Student: A phenylalanine, flanked by isoleucine and alanine, stands out in a loop of this DUF3892 domain-containing protein from Bacilli. What suits an antibody Fv to that site?

The target sequence is: MANQIVAVRIKDIFALKPSDITDVKLLDGSIESVQSVVKYIDSGSVYFYTTSWNSRAEVETVHPDFRDPYIRTKANYTTADNLLSLPKF

The starting design is: VH: EVQLVQSGAEVKKPGSSVKVSCKASGGSFRNSAISWVRQAPGQGLEWMGGINLAFDILNYAQKFQGRVTITADESTSTAYMELSSLRSEDTAVYYCARSVLIDDERFPSWGQGTLVTVSS VL: NFMLTQPHSVSESPGKTVTISCTRSSGNIGTAYVYWYQQRPGSAPTTVIYRDDERPSGVPDRFSGSIDSSSNSASLTISGLKTEDEADYYCQSWDDSTDEFVFGGGTKLTVL

The predicted pose of the binder on its target:
């Protein structure tokens, strides 16, 4: 059961890091909060997005001390493959 | 060390345009977001618009839509704000503010300001 | 289209604590980051708080930011007041319905 992210929402125009993502839009049109996505990934669900080179980039969770968890691209992908490069909504 | 140096003060006639520059140094220009903010004499801060160069996002405040144009030139590390159809109430100090990622921290750093005076 | 409302002025004695409020008129304060700027007379603003409660390097730890969802507001708290803290203070937050930043009206802090 793999979930494709097609757009992201950011906190404001100063967004420069994956931790600035607040929501995702999935291919089916549904919108999920980053909190929900983190919960589902930690429970074994797979989230990914399609890069500009039409390849699959997997998403992982990050759990900082004393800060809210967030999502980011797994480290195995190139710097051109960035969640923050997806369309904004 | 992040620095923003703005172009010098300008005196303009009503109905003309002004283009203020903001030259950035320190950090990656491509990995930054630049905001334009103005302050009329004795008044508060007013956001005009901004550009996020990392993700090619450009937004204008509704109040200035149609009169403001924000651009950037990566080869000179310079952002520009152009305001057209100037009126006397556009007399203000215009600031650029830049957010750049440095050591996992980012926060807006401000330019010195550019006074634009609109008078007949 | 929301407004951020700040008290016009606040004053307090050196060594004491002040809190400057920033109340969002509609929608939820928690949907976007709040930024706080200090502006001394004749100077450009400087950032004292970003992302609700984080301090840039070089800003003293007596400056703190907080969010209160029940009152739909953000607060800047300055403890151990010094005369150098006398300045105008502005809050700022993002309106995701119009895709623009909104500034509060500003608060003049006087240190008696």
């Amino acid at each position: 059961m793999a979930n494709q992210i097609v757009a992201v929402r950011i906190k404001d125009i100063f967004a420069l890091k994956p931790s600035d993502i607040t929501d995702v839009k999935l291919l089916d049109g549904s919108i999920e909060s980053v909190q929900s996505v983190v919960k589902y990934i930690d429970s074994g669900s797979v989230y990914f997005y399609t890069t500009s080179w039409n390849s699959r980039a997997e998403v992982e969770t990050v759990h900082p001390d004393f800060r809210d968890p967030y999502i980011r691209t797994k480290a195995n992908y190139t710097t051109a493959d960035n969640l923050l490069s997806l369309p904004k909504f | 060390e992040v620095q923003l140096v703005q172009s010098g003060a300008e005196v303009k006639k009503p109905g003309s345009s002004v283009k203020v520059s903001c030259k950035a140094s320190g950090g990656s220009f491509r990995n930054s977001a630049i905001s334009w903010v103005r302050q009329a004499p004795g008044q508060g801060l007013e956001w005009m618009g901004g550009i996020n160069l990392a993700f090619d996002i450009l937004n204008y405040a509704q109040k200035f839509q149609g009169r403001v144009t924000i651009t950037a030139d990566e080869s000179t590390s310079t952002a520009y704000m152009e305001l057209s159809s100037l009126r006397s109430e556009d007399t203000a100090v215009y600031y650029c503010a830049r957010s750049v990622l440095i050591d996992d921290e980012r926060f807006p750093s401000w330019g010195q300001g550019t006074l634009v005076t609109v008078s007949s | 289209n929301f407004m951020l409302t700040q008290p016009h002025s606040v004053s307090e004695s050196p060594g004491k604590t002040v809190t400057i409020s920033c109340t969002r008129s509609s929608g939820n304060i928690g949907t976007a980051y709040v930024y706080w700027y200090q502006q001394r007379p004749g100077s450009a603003p400087t950032t004292v708080i970003y992302r609700d409660d984080e301090r840039p390097s070089g800003v003293p730890d007596r400056f703190s930011g907080s969010i209160d969802s029940s009152s739909n507001s953000a607060s800047l708290t300055i403890s151990g007041l010094k005369t150098e803290d006398e300045a105008d203070y502005y809050c700022q937050s993002w309106d995701d319905s119009t895709d623009e930043f909104v500034f509060g009206g500003g608060t003049k802090l006087t240190v008696l």

Tutor: All structures and binding outcomes here are computed estimates, and none has been measured. Numbering runs sequentially along each chain. Each step is compared with the template, the best design so far.

Student: Do heavy-chain S32Y, N52W and F55W together weaken binding?

Tutor: Yes, they are predicted to. All three put larger, aromatic side chains into CDR-H1 or CDR-H2, which may cause crowding. Neither design is placed reliably on the target, though, and no single swap can be blamed.

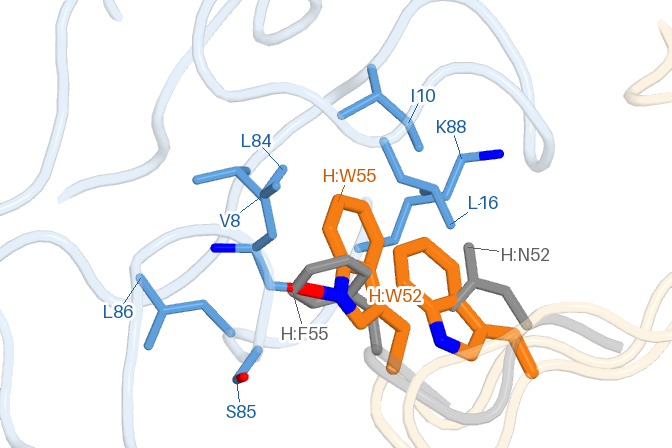
Heavy-chain F55W and N52W, with the old binder overlaid on the new pose, show old side chains in gray, new in orange, and target V8, I10, L16, L84, S85, L86 and K88 in blue. In every panel, a dashed line is a polar contact in that particular model; a bond that most other predictions lack is treated as absent in the text.

Student: Is light-chain F101M worth synthesizing for tighter binding?

Tutor: No, it is predicted to bind worse. A flexible thioether replaces a rigid ring in CDR-L3, but the docking is too uncertain to identify a lost contact.

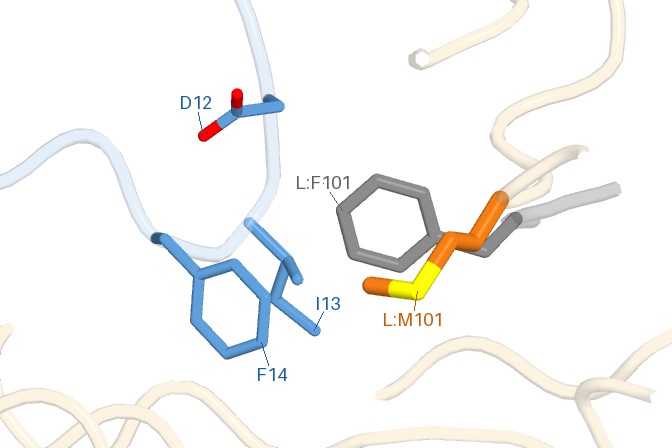
Light-chain F101M appears with target D12, I13 and F14.

Student: How does light-chain F101Y affect recognition of the target?

Tutor: Predicted recognition suffers. Tyrosine keeps the ring and adds only a hydroxyl. Without a dependable pose, the cause stays open.

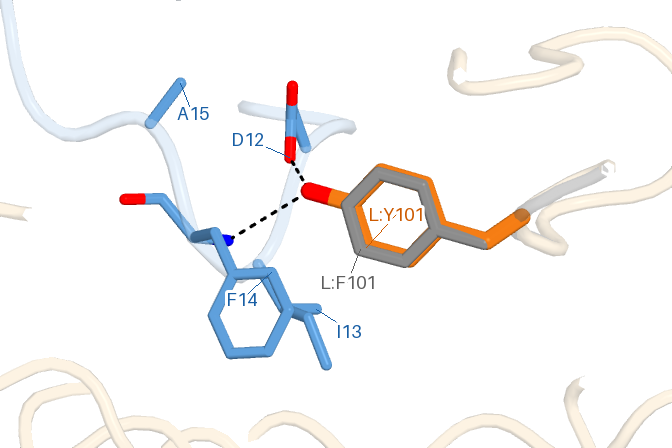
Light-chain F101Y appears with target D12, I13, F14 and A15, the old binder overlaid on the new pose.

Student: Does light-chain W94Y weaken binding?

Tutor: Yes, in the predictions. This CDR-L3 position stays aromatic but loses the broad indole, perhaps reducing its packing surface. The binding geometry remains unsettled.

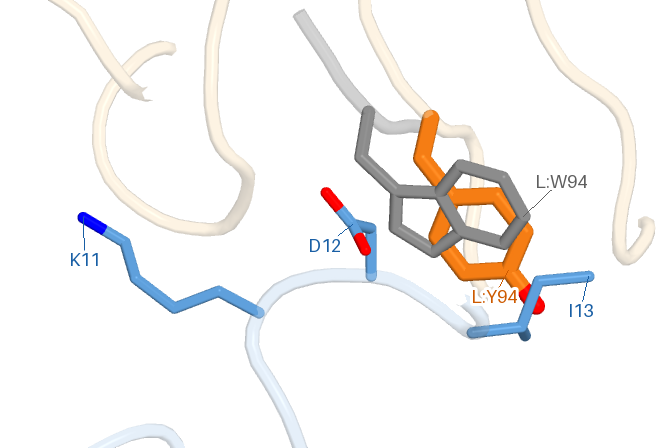
Light-chain W94Y appears with target K11, D12 and I13.

Student: Is light-chain F101N worth making?

Tutor: No, expect weaker binding. A small polar amide offers much less hydrophobic surface than phenylalanine, although no trustworthy contacts confirm that explanation.

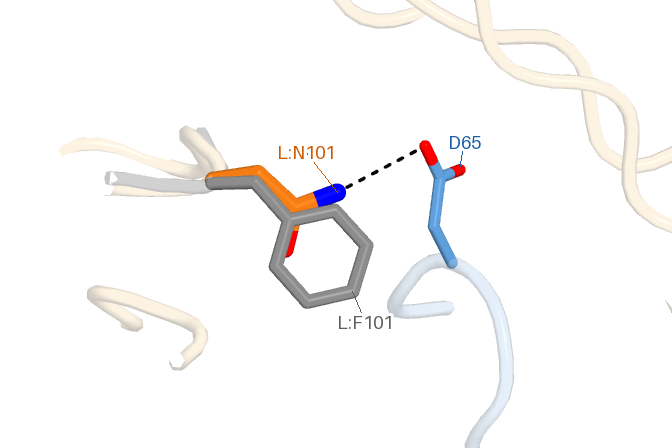
Light-chain F101N appears with target D65, the old binder overlaid on the new pose.

Student: What does light-chain F101R do to recognition?

Tutor: Modelled recognition declines, again with uncertain placement. Arginine brings length and positive charge. Since methionine, tyrosine and asparagine also lose, the position seems to prefer a plain nonpolar ring.

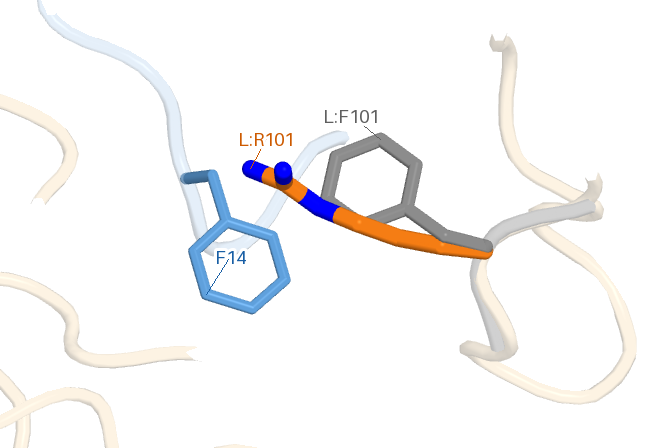
Light-chain F101R appears with target F14, the old binder overlaid on the new pose.

Student: Does light-chain W94L weaken binding?

Tutor: Yes, computed binding drops. Leucine keeps hydrophobicity, as tyrosine keeps aromaticity, yet neither suffices. Tryptophan's size may matter, though there is no firm pose to check.

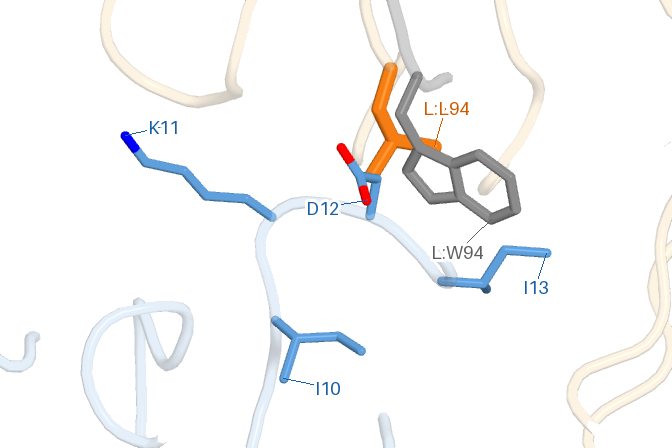
Light-chain W94L appears with target I10, K11, D12 and I13.

Student: If I want tighter binding, should I synthesize light-chain Y35E?

Tutor: No, its predicted binding is worse. A CDR-L1 phenol becomes a carboxylate, which is costly to bury, but the contacts are too doubtful to explain the result. The starting design remains the template.

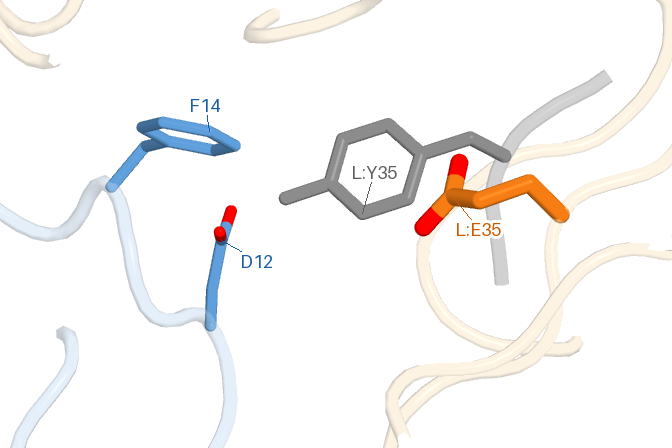
Light-chain Y35E appears with target D12 and F14.

Student: Could you help me understand how heavy-chain F55I with light-chain D96H and D99G affects recognition?

Tutor: Predicted recognition improves, and the Fv now has a credible pose. Heavy-chain I55 in CDR-H2 rests against target L84, a good aliphatic match. In CDR-L3, light-chain H96 lies against target R9 and K11 and hydrogen-bonds to the backbone of I10, while light-chain G99 makes no consistent contact. The swaps arrive together, so none earns individual credit. All three enter the template.

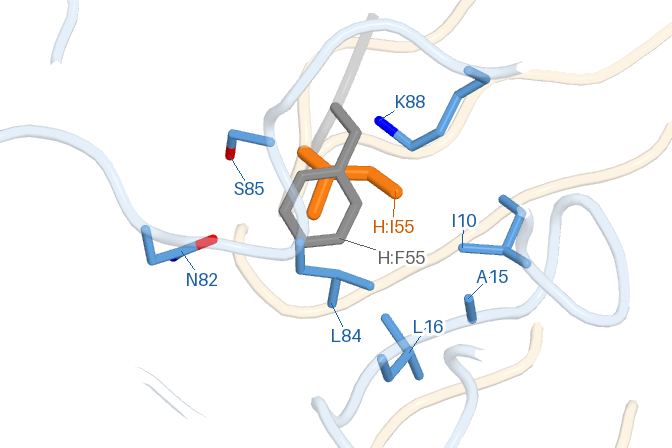
Heavy-chain F55I appears with target I10, A15, L16, N82, L84, S85 and K88.

Student: Does heavy-chain A33W weaken binding?

Tutor: Yes, that is the prediction. In the template, this CDR-H1 alanine presses its methyl against target F14. Tryptophan probably cannot fit there, and the variant loses its well-defined placement.

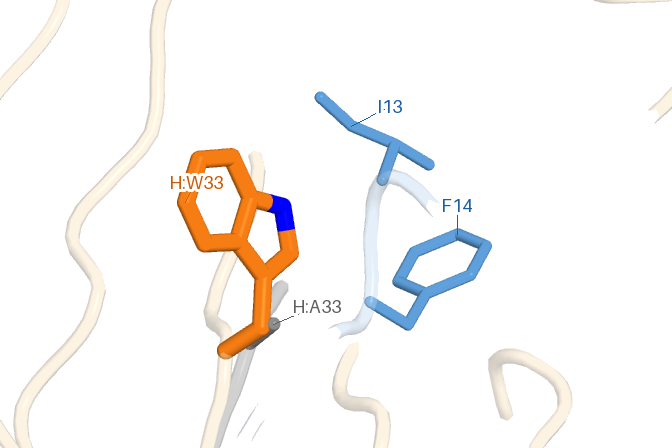
Heavy-chain A33W appears with target I13 and F14.

Student: Is heavy-chain A33R worth synthesizing?

Tutor: No, it is expected to bind far worse. The alanine's contact with target F14 gives way to uncertain docking. Both replacements are bulky, suggesting tight space, and arginine may add the cost of burying a charge.

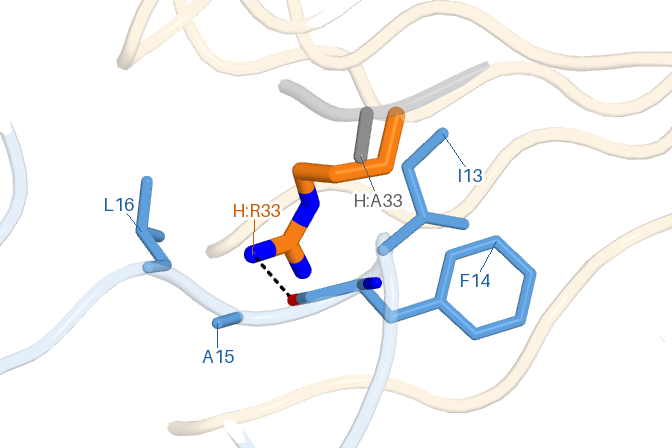
Heavy-chain A33R appears with target I13, F14, A15 and L16.

Student: How does recognition respond to heavy-chain I34F and I51P plus light-chain H96W?

Tutor: It suffers in the model. In the template, heavy-chain I34 in CDR-H1 only grazes target F14, and heavy-chain I51 in CDR-H2 hardly reaches target I13. Light-chain H96 contacts target R9, I10 and K11. The variant has no reliable pose. Extra bulk, proline's backbone constraint or losing histidine's hydrogen bond could each be responsible.

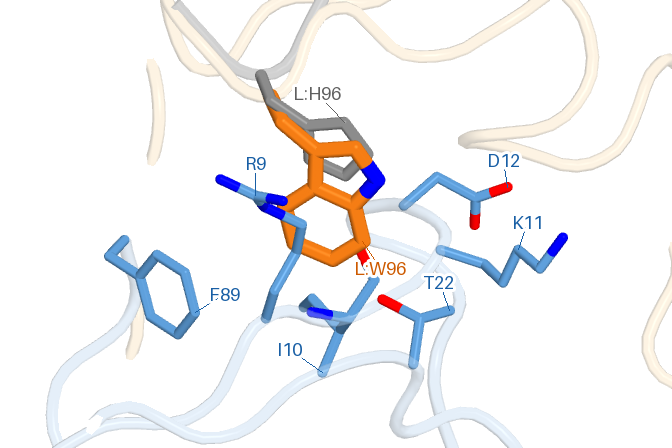
Light-chain H96W appears with target R9, I10, K11, D12, T22 and F89, the variant overlaid on the template's pose.

Student: Does heavy-chain A54L weaken binding?

Tutor: No, it strengthens predicted binding. Alanine at this CDR-H2 position just brushes target L16, whereas leucine nestles against it. The longer side chain plausibly closes a gap between hydrophobic surfaces. This swap joins the template.

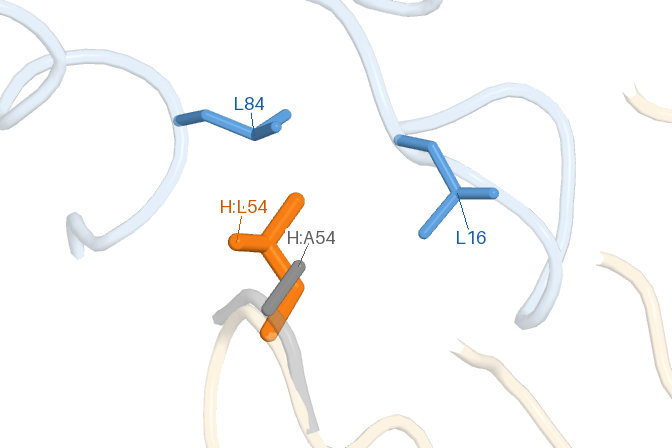
Heavy-chain A54L appears with target L16 and L84.

Student: On this template, is light-chain F101Y worth making?

Tutor: No, predicted binding is much worse. Light-chain F101 sits against target D12, I13 and F14, and with tyrosine the pose becomes unreliable. The hydroxyl may crowd this patch or be buried without a partner, consistent with the earlier preference for phenylalanine.

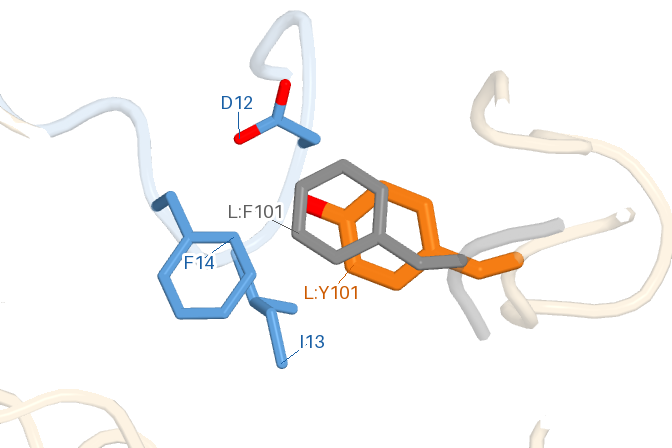
Light-chain F101Y appears with target D12, I13 and F14.

Student: I wonder what heavy-chain N52W alone does to recognition.

Tutor: Computed recognition falls sharply. This CDR-H2 asparagine hydrogen-bonds to the target backbone at I13 and A15, whereas the variant cannot be placed with confidence. A bulky indole probably cannot reproduce the compact amide's bonding geometry.

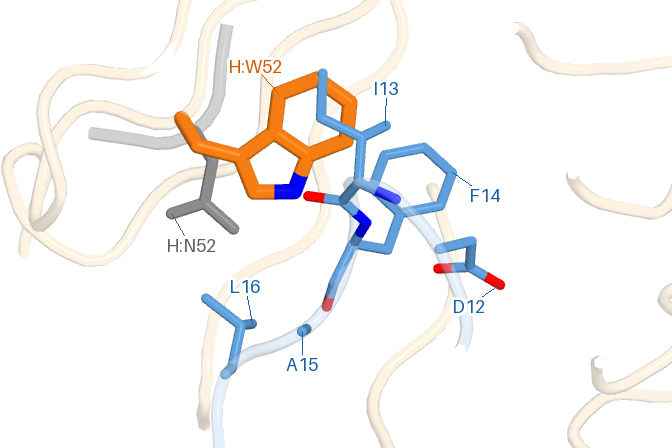
Heavy-chain N52W appears with target D12, I13, F14, A15 and L16, the variant overlaid on the template's pose.

Student: Does heavy-chain R106I weaken binding?

Tutor: No, it is predicted to strengthen it greatly. The CDR-H3 arginine touches target L16 and K17 and forms a salt bridge with D20, but holds its positive charge close to that of K17. Isoleucine still lies against K17, without the charge, so relieving repulsion may outweigh losing the salt bridge.

Other contacts shift too. Heavy-chain I57 now meets target K88, heavy-chain L101 meets target L16, and heavy-chain D104 gains a backbone hydrogen bond to target K17. Heavy-chain S99 and P108 lose contact with target F14, as does light-chain H96 with target R9. The swap is kept.

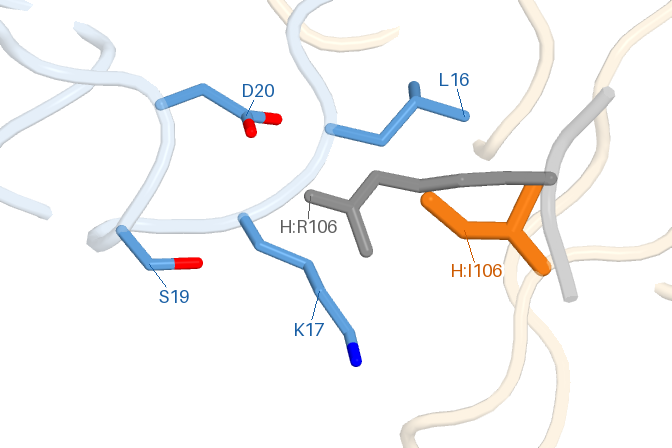
Heavy-chain R106I appears with target L16, K17, S19 and D20.

Student: Which design comes out best overall?

Tutor: The one carrying heavy-chain A54L, F55I and R106I with light-chain D96H and D99G. It is predicted to bind far better than the start, with a confidently modelled interface.

Its sequence is: VH: EVQLVQSGAEVKKPGSSVKVSCKASGGSFRNSAISWVRQAPGQGLEWMGGINLLIDILNYAQKFQGRVTITADESTSTAYMELSSLRSEDTAVYYCARSVLIDDEIFPSWGQGTLVTVSS VL: NFMLTQPHSVSESPGKTVTISCTRSSGNIGTAYVYWYQQRPGSAPTTVIYRDDERPSGVPDRFSGSIDSSSNSASLTISGLKTEDEADYYCQSWDHSTGEFVFGGGTKLTVL

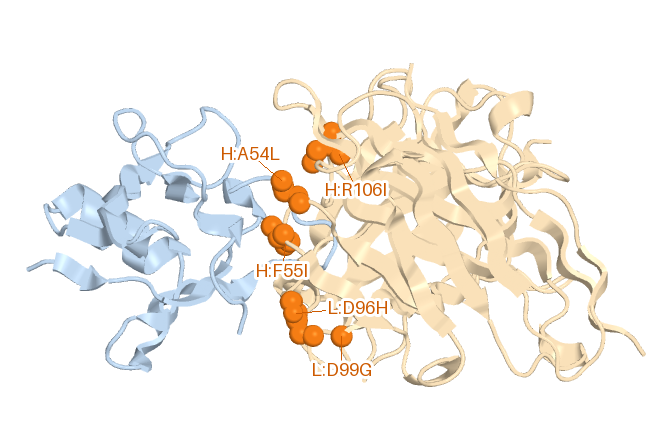
The whole complex shows the target in pale blue, the binder in pale orange and side chains differing from the start as orange spheres.

Student: So what does this target want from a binder?

Tutor: The predictions favor a close fit around the loop bearing target F14. Its ring meets small heavy-chain A33 and S35 and aromatic light-chain Y35 and F101. Light-chain W94 covers target D12 and I13, while the amide of heavy-chain N52 bonds to the loop's backbone.

Nearby, they favor aliphatic side chains: heavy-chain L54, I55 and I106 against target L16, L84 and K17, respectively. Polar partners complete the modelled interface. Light-chain Y35 hydrogen-bonds to target D12, and light-chain H96 now bonds to the backbone of target K11. Salt bridges, untested by any swap, join heavy-chain D104 to target K17, light-chain R51 to target D20, and light-chain D53 to target R67.

The predictions argue against bulk at heavy-chain 33 and 52, positive charge at heavy-chain 106, and replacing light-chain Y35, W94 or F101, where even a similar aromatic at 94 or 101 fares worse.